A binder at this site on cytidine deaminase has to satisfy several kinds of chemistry at once. An N-terminal loop offers backbone and hydroxyl groups for hydrogen bonding, the helix after it carries both negative and positive charges, and nearby strands add hydrophobic side chains.

Target sequence: MGKLMSLTDADCEKLLAAAVQASAHAYAPYSRYKVGAALLSADGRIFSGCNVENENIGSGICAERTAVVKAISEGATNFVACAVACATDFRCYPCGLCRQFLSEFGAGLIIIVREENGYSIKTIGELLPKP

Starting antibody Fv: VH: DVQLQESGPGLVKPSQSLSLTCTVTGYSKDLDYEFNWIRQFPGNKLEWMGYIDDDGTTVYNPSLKSRISITRDTSKNQFFLQLNSVTTEDTATYYCAIRNIVQGYWGQGTLVTVSA VL: DIVLTQSPTIMSVSPGEKVTLTCSASSSINIYGFYWYQQKPGSSPKVWIYSASKLASGVPARFSGSGSGTSYSLTISSMEAEDAASYFCLQDSSSPYTFGGGTKLELK

Here is the predicted structure of the unmutated complex.
Amino acid sequence: MGKLMSLTDADCEKLLAAAVQASAHAYAPYSRYKVGAALLSADGRIFSGCNVENENIGSGICAERTAVVKAISEGATNFVACAVACATDFRCYPCGLCRQFLSEFGAGLIIIVREENGYSIKTIGELLPKP
Amino acid sequence: DVQLQESGPGLVKPSQSLSLTCTVTGYSKDLDYEFNWIRQFPGNKLEWMGYIDDDGTTVYNPSLKSRISITRDTSKNQFFLQLNSVTTEDTATYYCAIRNIVQGYWGQGTLVTVSA
Amino acid sequence: DIVLTQSPTIMSVSPGEKVTLTCSASSSINIYGFYWYQQKPGSSPKVWIYSASKLASGVPARFSGSGSGTSYSLTISSMEAEDAASYFCLQDSSSPYTFGGGTKLELK
Repeated sequence: MGKLMSLTDADCEKLLAAAVQASAHAYAPYSRYKVGAALLSADGRIFSGCNVENENIGSGICAERTAVVKAISEGATNFVACAVACATDFRCYPCGLCRQFLSEFGAGLIIIVREENGYSIKTIGELLPKP
Repeated sequence: DVQLQESGPGLVKPSQSLSLTCTVTGYSKDLDYEFNWIRQFPGNKLEWMGYIDDDGTTVYNPSLKSRISITRDTSKNQFFLQLNSVTTEDTATYYCAIRNIVQGYWGQGTLVTVSA
Repeated sequence: DIVLTQSPTIMSVSPGEKVTLTCSASSSINIYGFYWYQQKPGSSPKVWIYSASKLASGVPARFSGSGSGTSYSLTISSMEAEDAASYFCLQDSSSPYTFGGGTKLELK
């Protein structure tokens, strides 16, 4: 049957676990807040990323953008889902700038984050700020 | 271009074990899949039986948990179903299927009849 | 377990009529884990609609899907002879994966 879109509990948990594993590599000496992301491309590849801080706050890069840059650099340009995880928190959604960045790749991009019990699924379009 | 083919005995006696093989070709070994068994009873009711994933993790339907085993031989592009202690109620068409988030494929099915 | 309920078991429809098939879930499921399958005699089930509303490749535009939470439907805007088949809903949002009992759609 070929191409389709399917997202099971197990799929979400695996993407979140990959995001958690990526967060361990974060360079976060200033905030000590480690974030990871796992980006799924339409061809099935998963690209992980972590935040990389800079002494100048504006020069840092978030986990989600790190994952996108890695994916694009390896030739993956269509994205289906992105799991985001923080070591100590749940509801670790992308910040406003990361939401805008991710929206370039489609408002339908699925964002998966840990909840207190389980996880949530929202599109990047649903997460954009209201006027 | 992905193809799945079920094989195994079409007739099994009650109280014995049902053993089937699924041969899968044309899939990317760089991707992670769930390798599933699904059956369809006379009267068309469908039942998901379980899967094994690329990590070797198995997840079974609780209705079958004490009787079912799914295993995989990556070197032969095969995965296997074993269902123990069968009865005539296990008579069904058995399908193998693979899936991941962006793909899904089914085999053509093989009828297994359980009778004395 | 999430129980999917389809009724009626058999539906007879005249050519050109609108068809609506329903599937209700015992608890809420996410749309990315909800499917409709079509099956004709002698063949394996085929994904017809995925993610509750997306048509699989090759599915005629007269088909549509809708729903969320616990209530889902498949609609055929104008029944054609080739649409006579059994239709099953599936959820794979949570384990165990479960199918509805199916609706056999017949041409009257």

Numbering is sequential along each chain, and antibody residues are marked VH or VL. All structures and outcomes here are computed rather than measured, with binding predicted from a model's assessment of the interface.

At the start, VH I101 and VL Y32 lie against hydrophobic target residues, VH R99 and VL Y35 hydrogen-bond to target S6, and VH R99 and VH D53 form salt bridges with the helix. Each step edits the running best, initially this starting design.

Step 1, VL Y97F, removes the hydroxyl from a CDR-L3 tyrosine that grazes target T8. The predicted effect is strongly negative. The model cannot place the variant reliably, a loss that so light a contact does not explain.

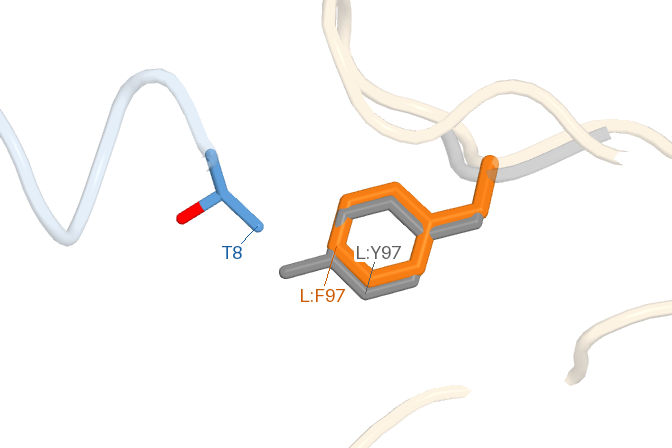
VL Y97F near target T8, overlaid on the earlier pose, with the old side chain gray, the new one orange and target residues blue. The close-ups each come from a single predicted structure, whose polar contacts are dashed; the text follows the consensus of the predictions, so the two can differ.

Step 2 is VH Y51L in CDR-H2, where the tyrosine just reaches target A10. The variant scores far below the running best and has no dependable binding geometry. The ring may support the antibody's own loops in a way leucine cannot.

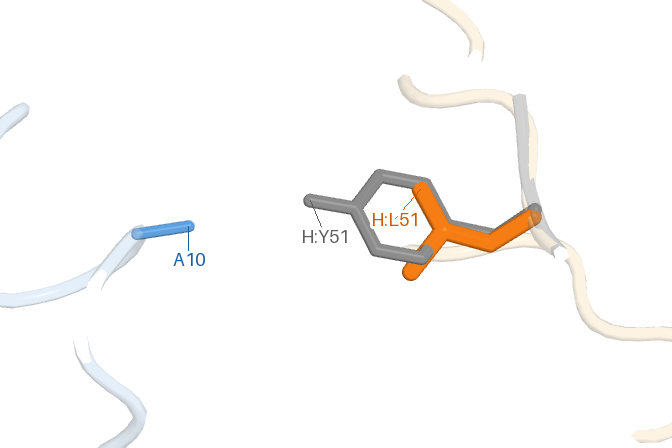
VH Y51L near target A10, overlaid on the earlier pose.

In step 3, VL S94N puts an amide in place of a CDR-L3 serine that brushes target D9. It comes out far behind in the prediction. Its placement is uncertain, perhaps because the larger side chain lacks room.

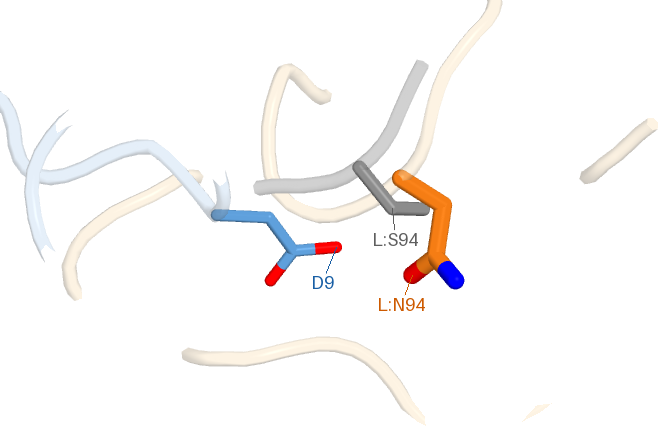
VL S94N beside target D9, superimposed on the earlier pose.

Step 4, VH I101V, shortens a CDR-H3 residue that nestles against target M5, L7, D11, L15 and L40 and shares a backbone hydrogen bond with target S6. The modelled interface deteriorates sharply. No new contacts can be trusted, but this largely hydrophobic patch may need the full bulk of isoleucine.

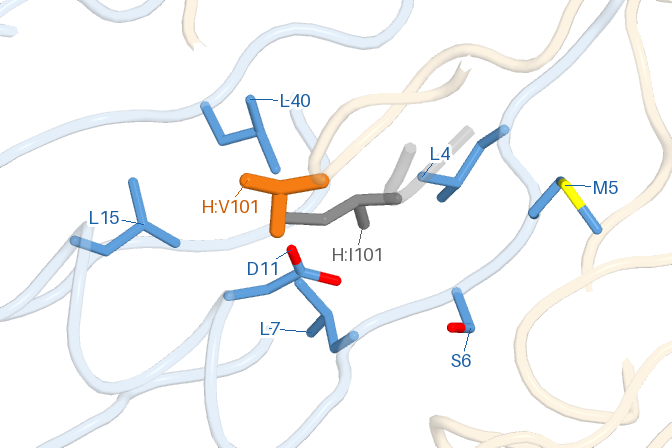
VH I101V among target M5, S6, L7, D11, L15 and L40.

Step 5 makes VH Q103S in CDR-H3, where glutamine lightly touches target G2 and L4. The predicted effect is negative and large. The model settles on no clear arrangement, and the original contacts offer little explanation.

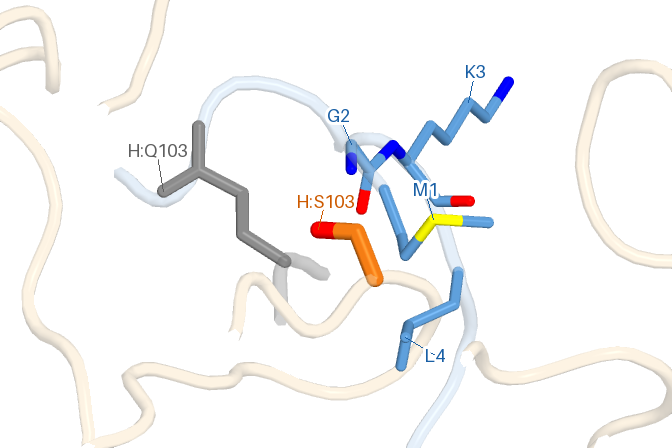
VH Q103S near target M1 through L4, overlaid on the earlier pose.

Next door, step 6 applies VH G104N to a glycine that skims target M1, G2 and L4. This scores far below the running best, leaving the complex poorly defined. Glycine fits tight spaces and allows unusual backbone angles, and CDR-H3 may rely on either property.

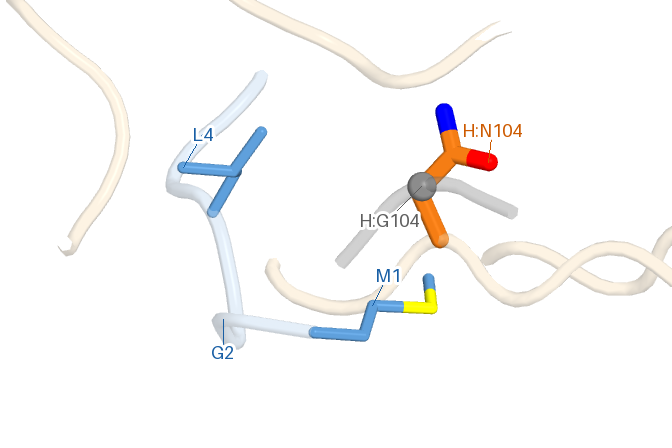
VH G104N with target M1, G2 and L4.

Step 7, VL Y35D, replaces a CDR-L1 tyrosine that both rests against target S6 and hydrogen-bonds to it. In the prediction, the variant comes out far behind and cannot be positioned with confidence. Aspartate probably falls short of the serine while bringing a charge into a packed region.

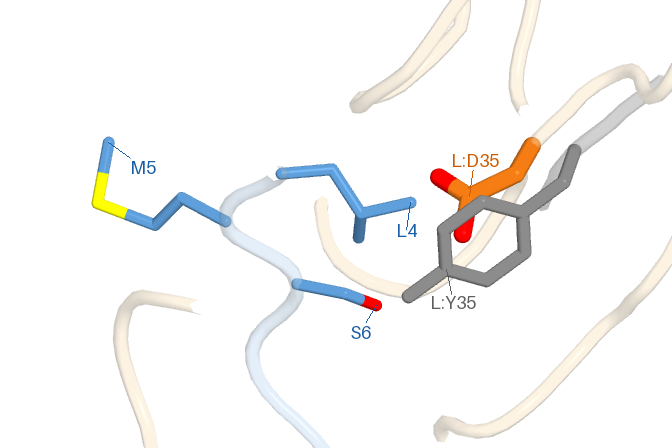
VL Y35D with target L4, M5 and S6.

Step 8 is VH D53W in CDR-H2, where aspartate forms a salt bridge with target K14. The modelled interface deteriorates severely, and no reliable arrangement emerges. Losing the charge pair is a likely cause, although tryptophan's bulk could contribute.

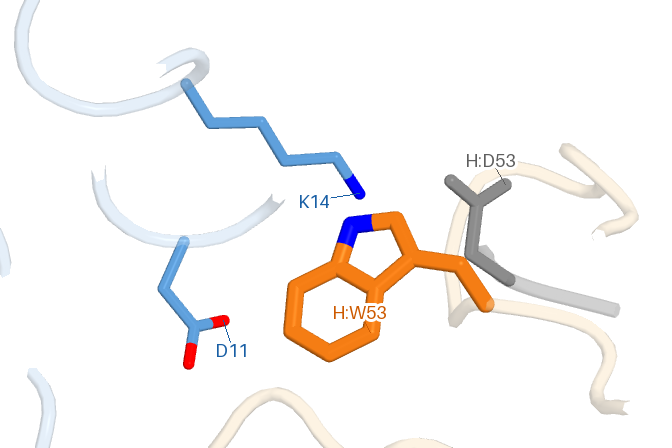
VH D53W near target D11 and K14, superimposed on the earlier pose.

Step 9, VH I101S, returns to the isoleucine lying against target M5, L7, D11, L15 and L40. Serine scores far below the running best, with its contacts unresolved. Like valine, it supplies less hydrophobic surface, which suggests that this patch needs filling.

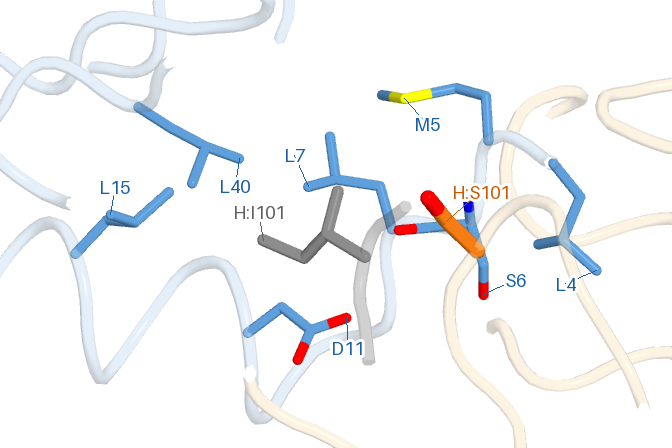
VH I101S among target M5, L7, D11, L15 and L40, overlaid on the earlier pose.

In step 10, VH Y105L changes a tyrosine at the end of CDR-H3 that makes glancing contact with target M1 and G2. A strongly negative predicted effect follows, without a credible binding mode. The ring might matter more to loop shape than to direct contact.

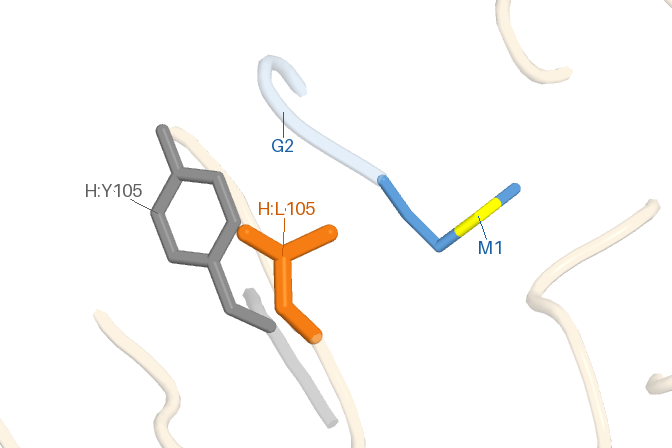
VH Y105L near target M1 and G2, laid over the earlier pose.

Step 11, VH N100D, alters a CDR-H3 asparagine in marginal contact with target S6. It comes out far behind in the prediction, and its position on the target is unclear. Since the two side chains have similar shapes, the added charge or the lost hydrogen-bond donor is the likelier cause.

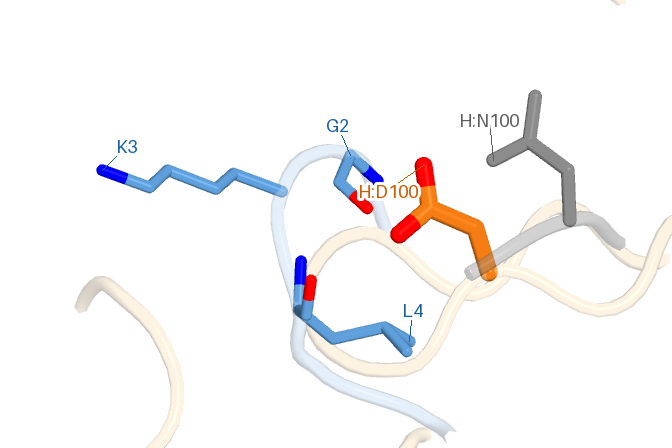
VH N100D with target G2, K3 and L4, overlaid on the earlier pose.

Step 12 moves to the framework with VL Y50L, where tyrosine leans on target L4 and M5. The modelled interface deteriorates greatly, yielding no trustworthy contacts. Leucine is hydrophobic too, but probably cannot replace the broad, flat face of the ring.

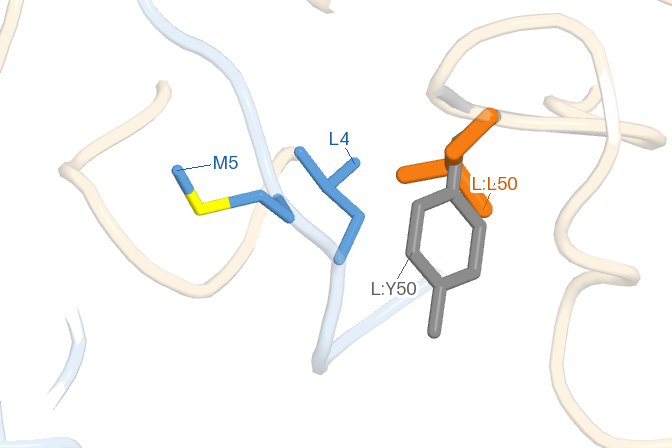
VL Y50L beside target L4 and M5, superimposed on the earlier pose.

Step 13, VH G104D, revisits the CDR-H3 glycine at the edge of target M1, G2 and L4. The variant scores far below the running best and finds no convincing fit. Neutral asparagine fares similarly, so the loss of glycine seems a better explanation than charge alone.

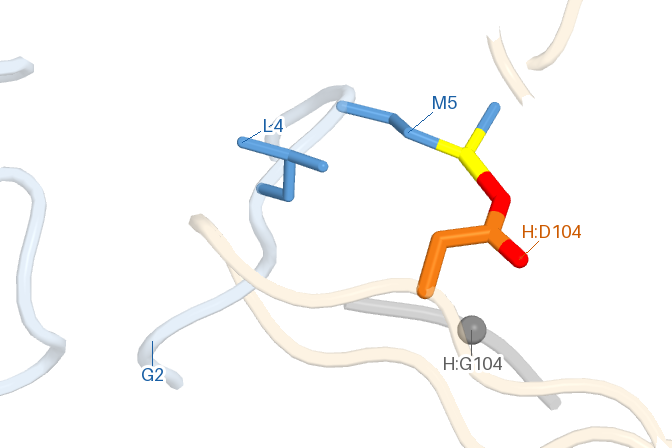
VH G104D with target G2, L4 and M5.

Step 14, VH D53Q, swaps the salt-bridge partner of target K14 for a neutral amide. The predicted effect is heavily negative, and the geometry is again uncertain. Glutamine and tryptophan differ widely but both remove the negative charge, which points to the salt bridge as the important feature.

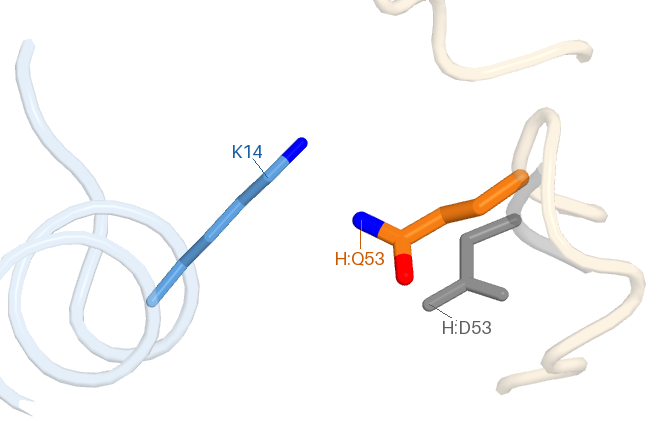
VH D53Q beside target K14.

Step 15 makes VL S93K in CDR-L3, where the serine's backbone hydrogen-bonds to that of target D9. The variant comes out ahead in the prediction and becomes the running best. Lysine keeps the backbone bond and adds a salt bridge with the same aspartate. The gain probably comes from pairing a target charge while preserving the existing interaction.

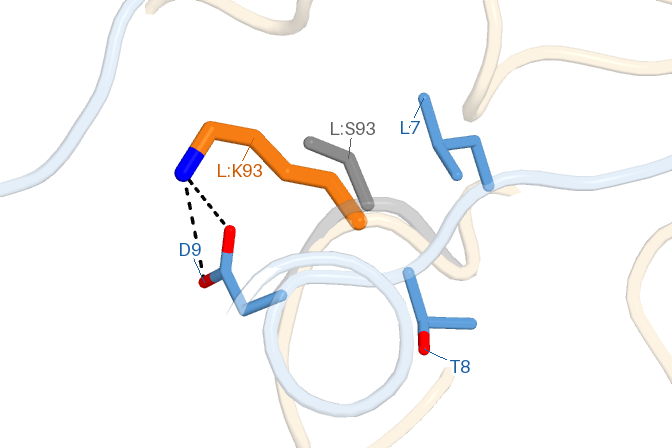
VL S93K with target L7, T8 and D9.

Step 16 adds VH K29P to the design carrying VL S93K, replacing a CDR-H1 lysine that has no consistent contact with the target. It scores far below the running best and is dropped. Proline makes no lasting contact either, so contacts do not explain the result. Its constrained backbone may distort the loop.

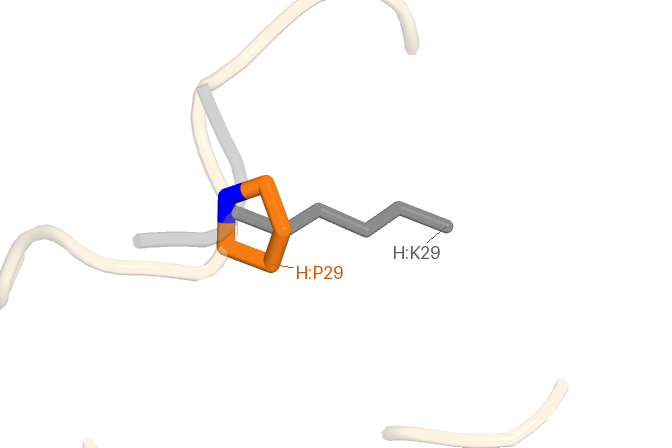
VH K29P, with no target residue close enough to be drawn.

Step 17, VL D92N, also builds on VL S93K and changes a CDR-L3 aspartate that hydrogen-bonds to target S6 and sits against target T8. The modelled interface improves, and the edit is kept. Asparagine stays against target T8 but loses the hydrogen bond, so its contacts alone do not account for the gain. Removing a negative charge may help near acidic target D9 and D11, or make the side chain less costly to bury.

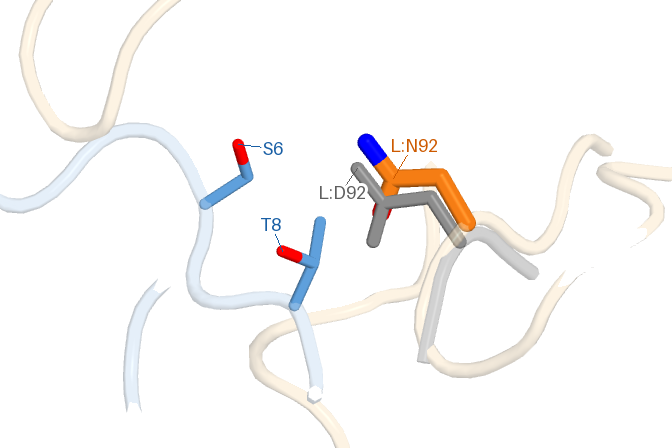
VL D92N with target S6 and T8.

The best design overall is VL S93K + VL D92N, which scores far above the start and has a confidently predicted interface.

Final sequence: VH: DVQLQESGPGLVKPSQSLSLTCTVTGYSKDLDYEFNWIRQFPGNKLEWMGYIDDDGTTVYNPSLKSRISITRDTSKNQFFLQLNSVTTEDTATYYCAIRNIVQGYWGQGTLVTVSA VL: DIVLTQSPTIMSVSPGEKVTLTCSASSSINIYGFYWYQQKPGSSPKVWIYSASKLASGVPARFSGSGSGTSYSLTISSMEAEDAASYFCLQNKSSPYTFGGGTKLELK

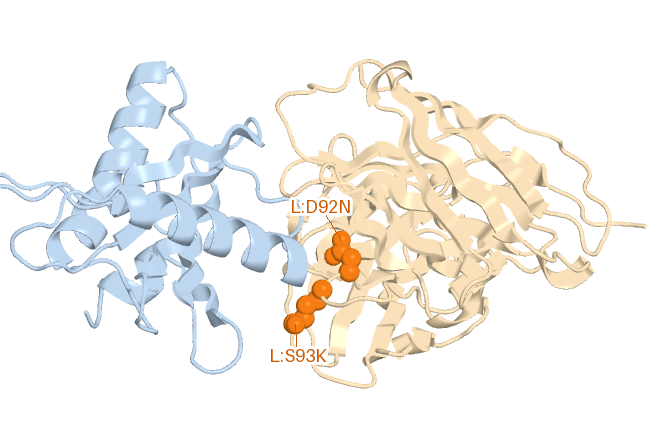
The whole final complex, with the target pale blue, the binder pale orange and the side chains from VL S93K + VL D92N as orange spheres.

For this target, the predictions favor a binder that holds the N-terminal loop by its backbone and covers the hydrophobic surface around it. In the final model, VH I101 bonds to the backbone of target M5 and S6 while contacting target L4, L7, D11 and L40, and isoleucine is preferred there over valine or serine. Tyrosine is favored at VL position 35, which hydrogen-bonds to target S6, and at VL position 50, which covers target K3, L4 and M5. VL Y32 adds a backbone bond to target L7 and packing against target L4, I110 and I121, though no step tests it.

Along the helix, the predictions favor complementary charges: VL K93 for target D9 and VH D53 for target K14, alongside the untested pairing of VH R99 with target D11. At VL position 92, a neutral amide is preferred to an acid. At VL position 94 the preference is for the small serine, which hydrogen-bonds to target D9 in the final model.

The edits to avoid, by these predictions, are those that shrink VH I101, neutralize VH D53, replace the tyrosines in and around the interface, give VH G104 a side chain or put proline at VH position 29. Even lightly engaged CDR-H3 residues such as VH N100 and VH Q103 are favored as they stand, so sparse contact with the target is no assurance that a position is free to change.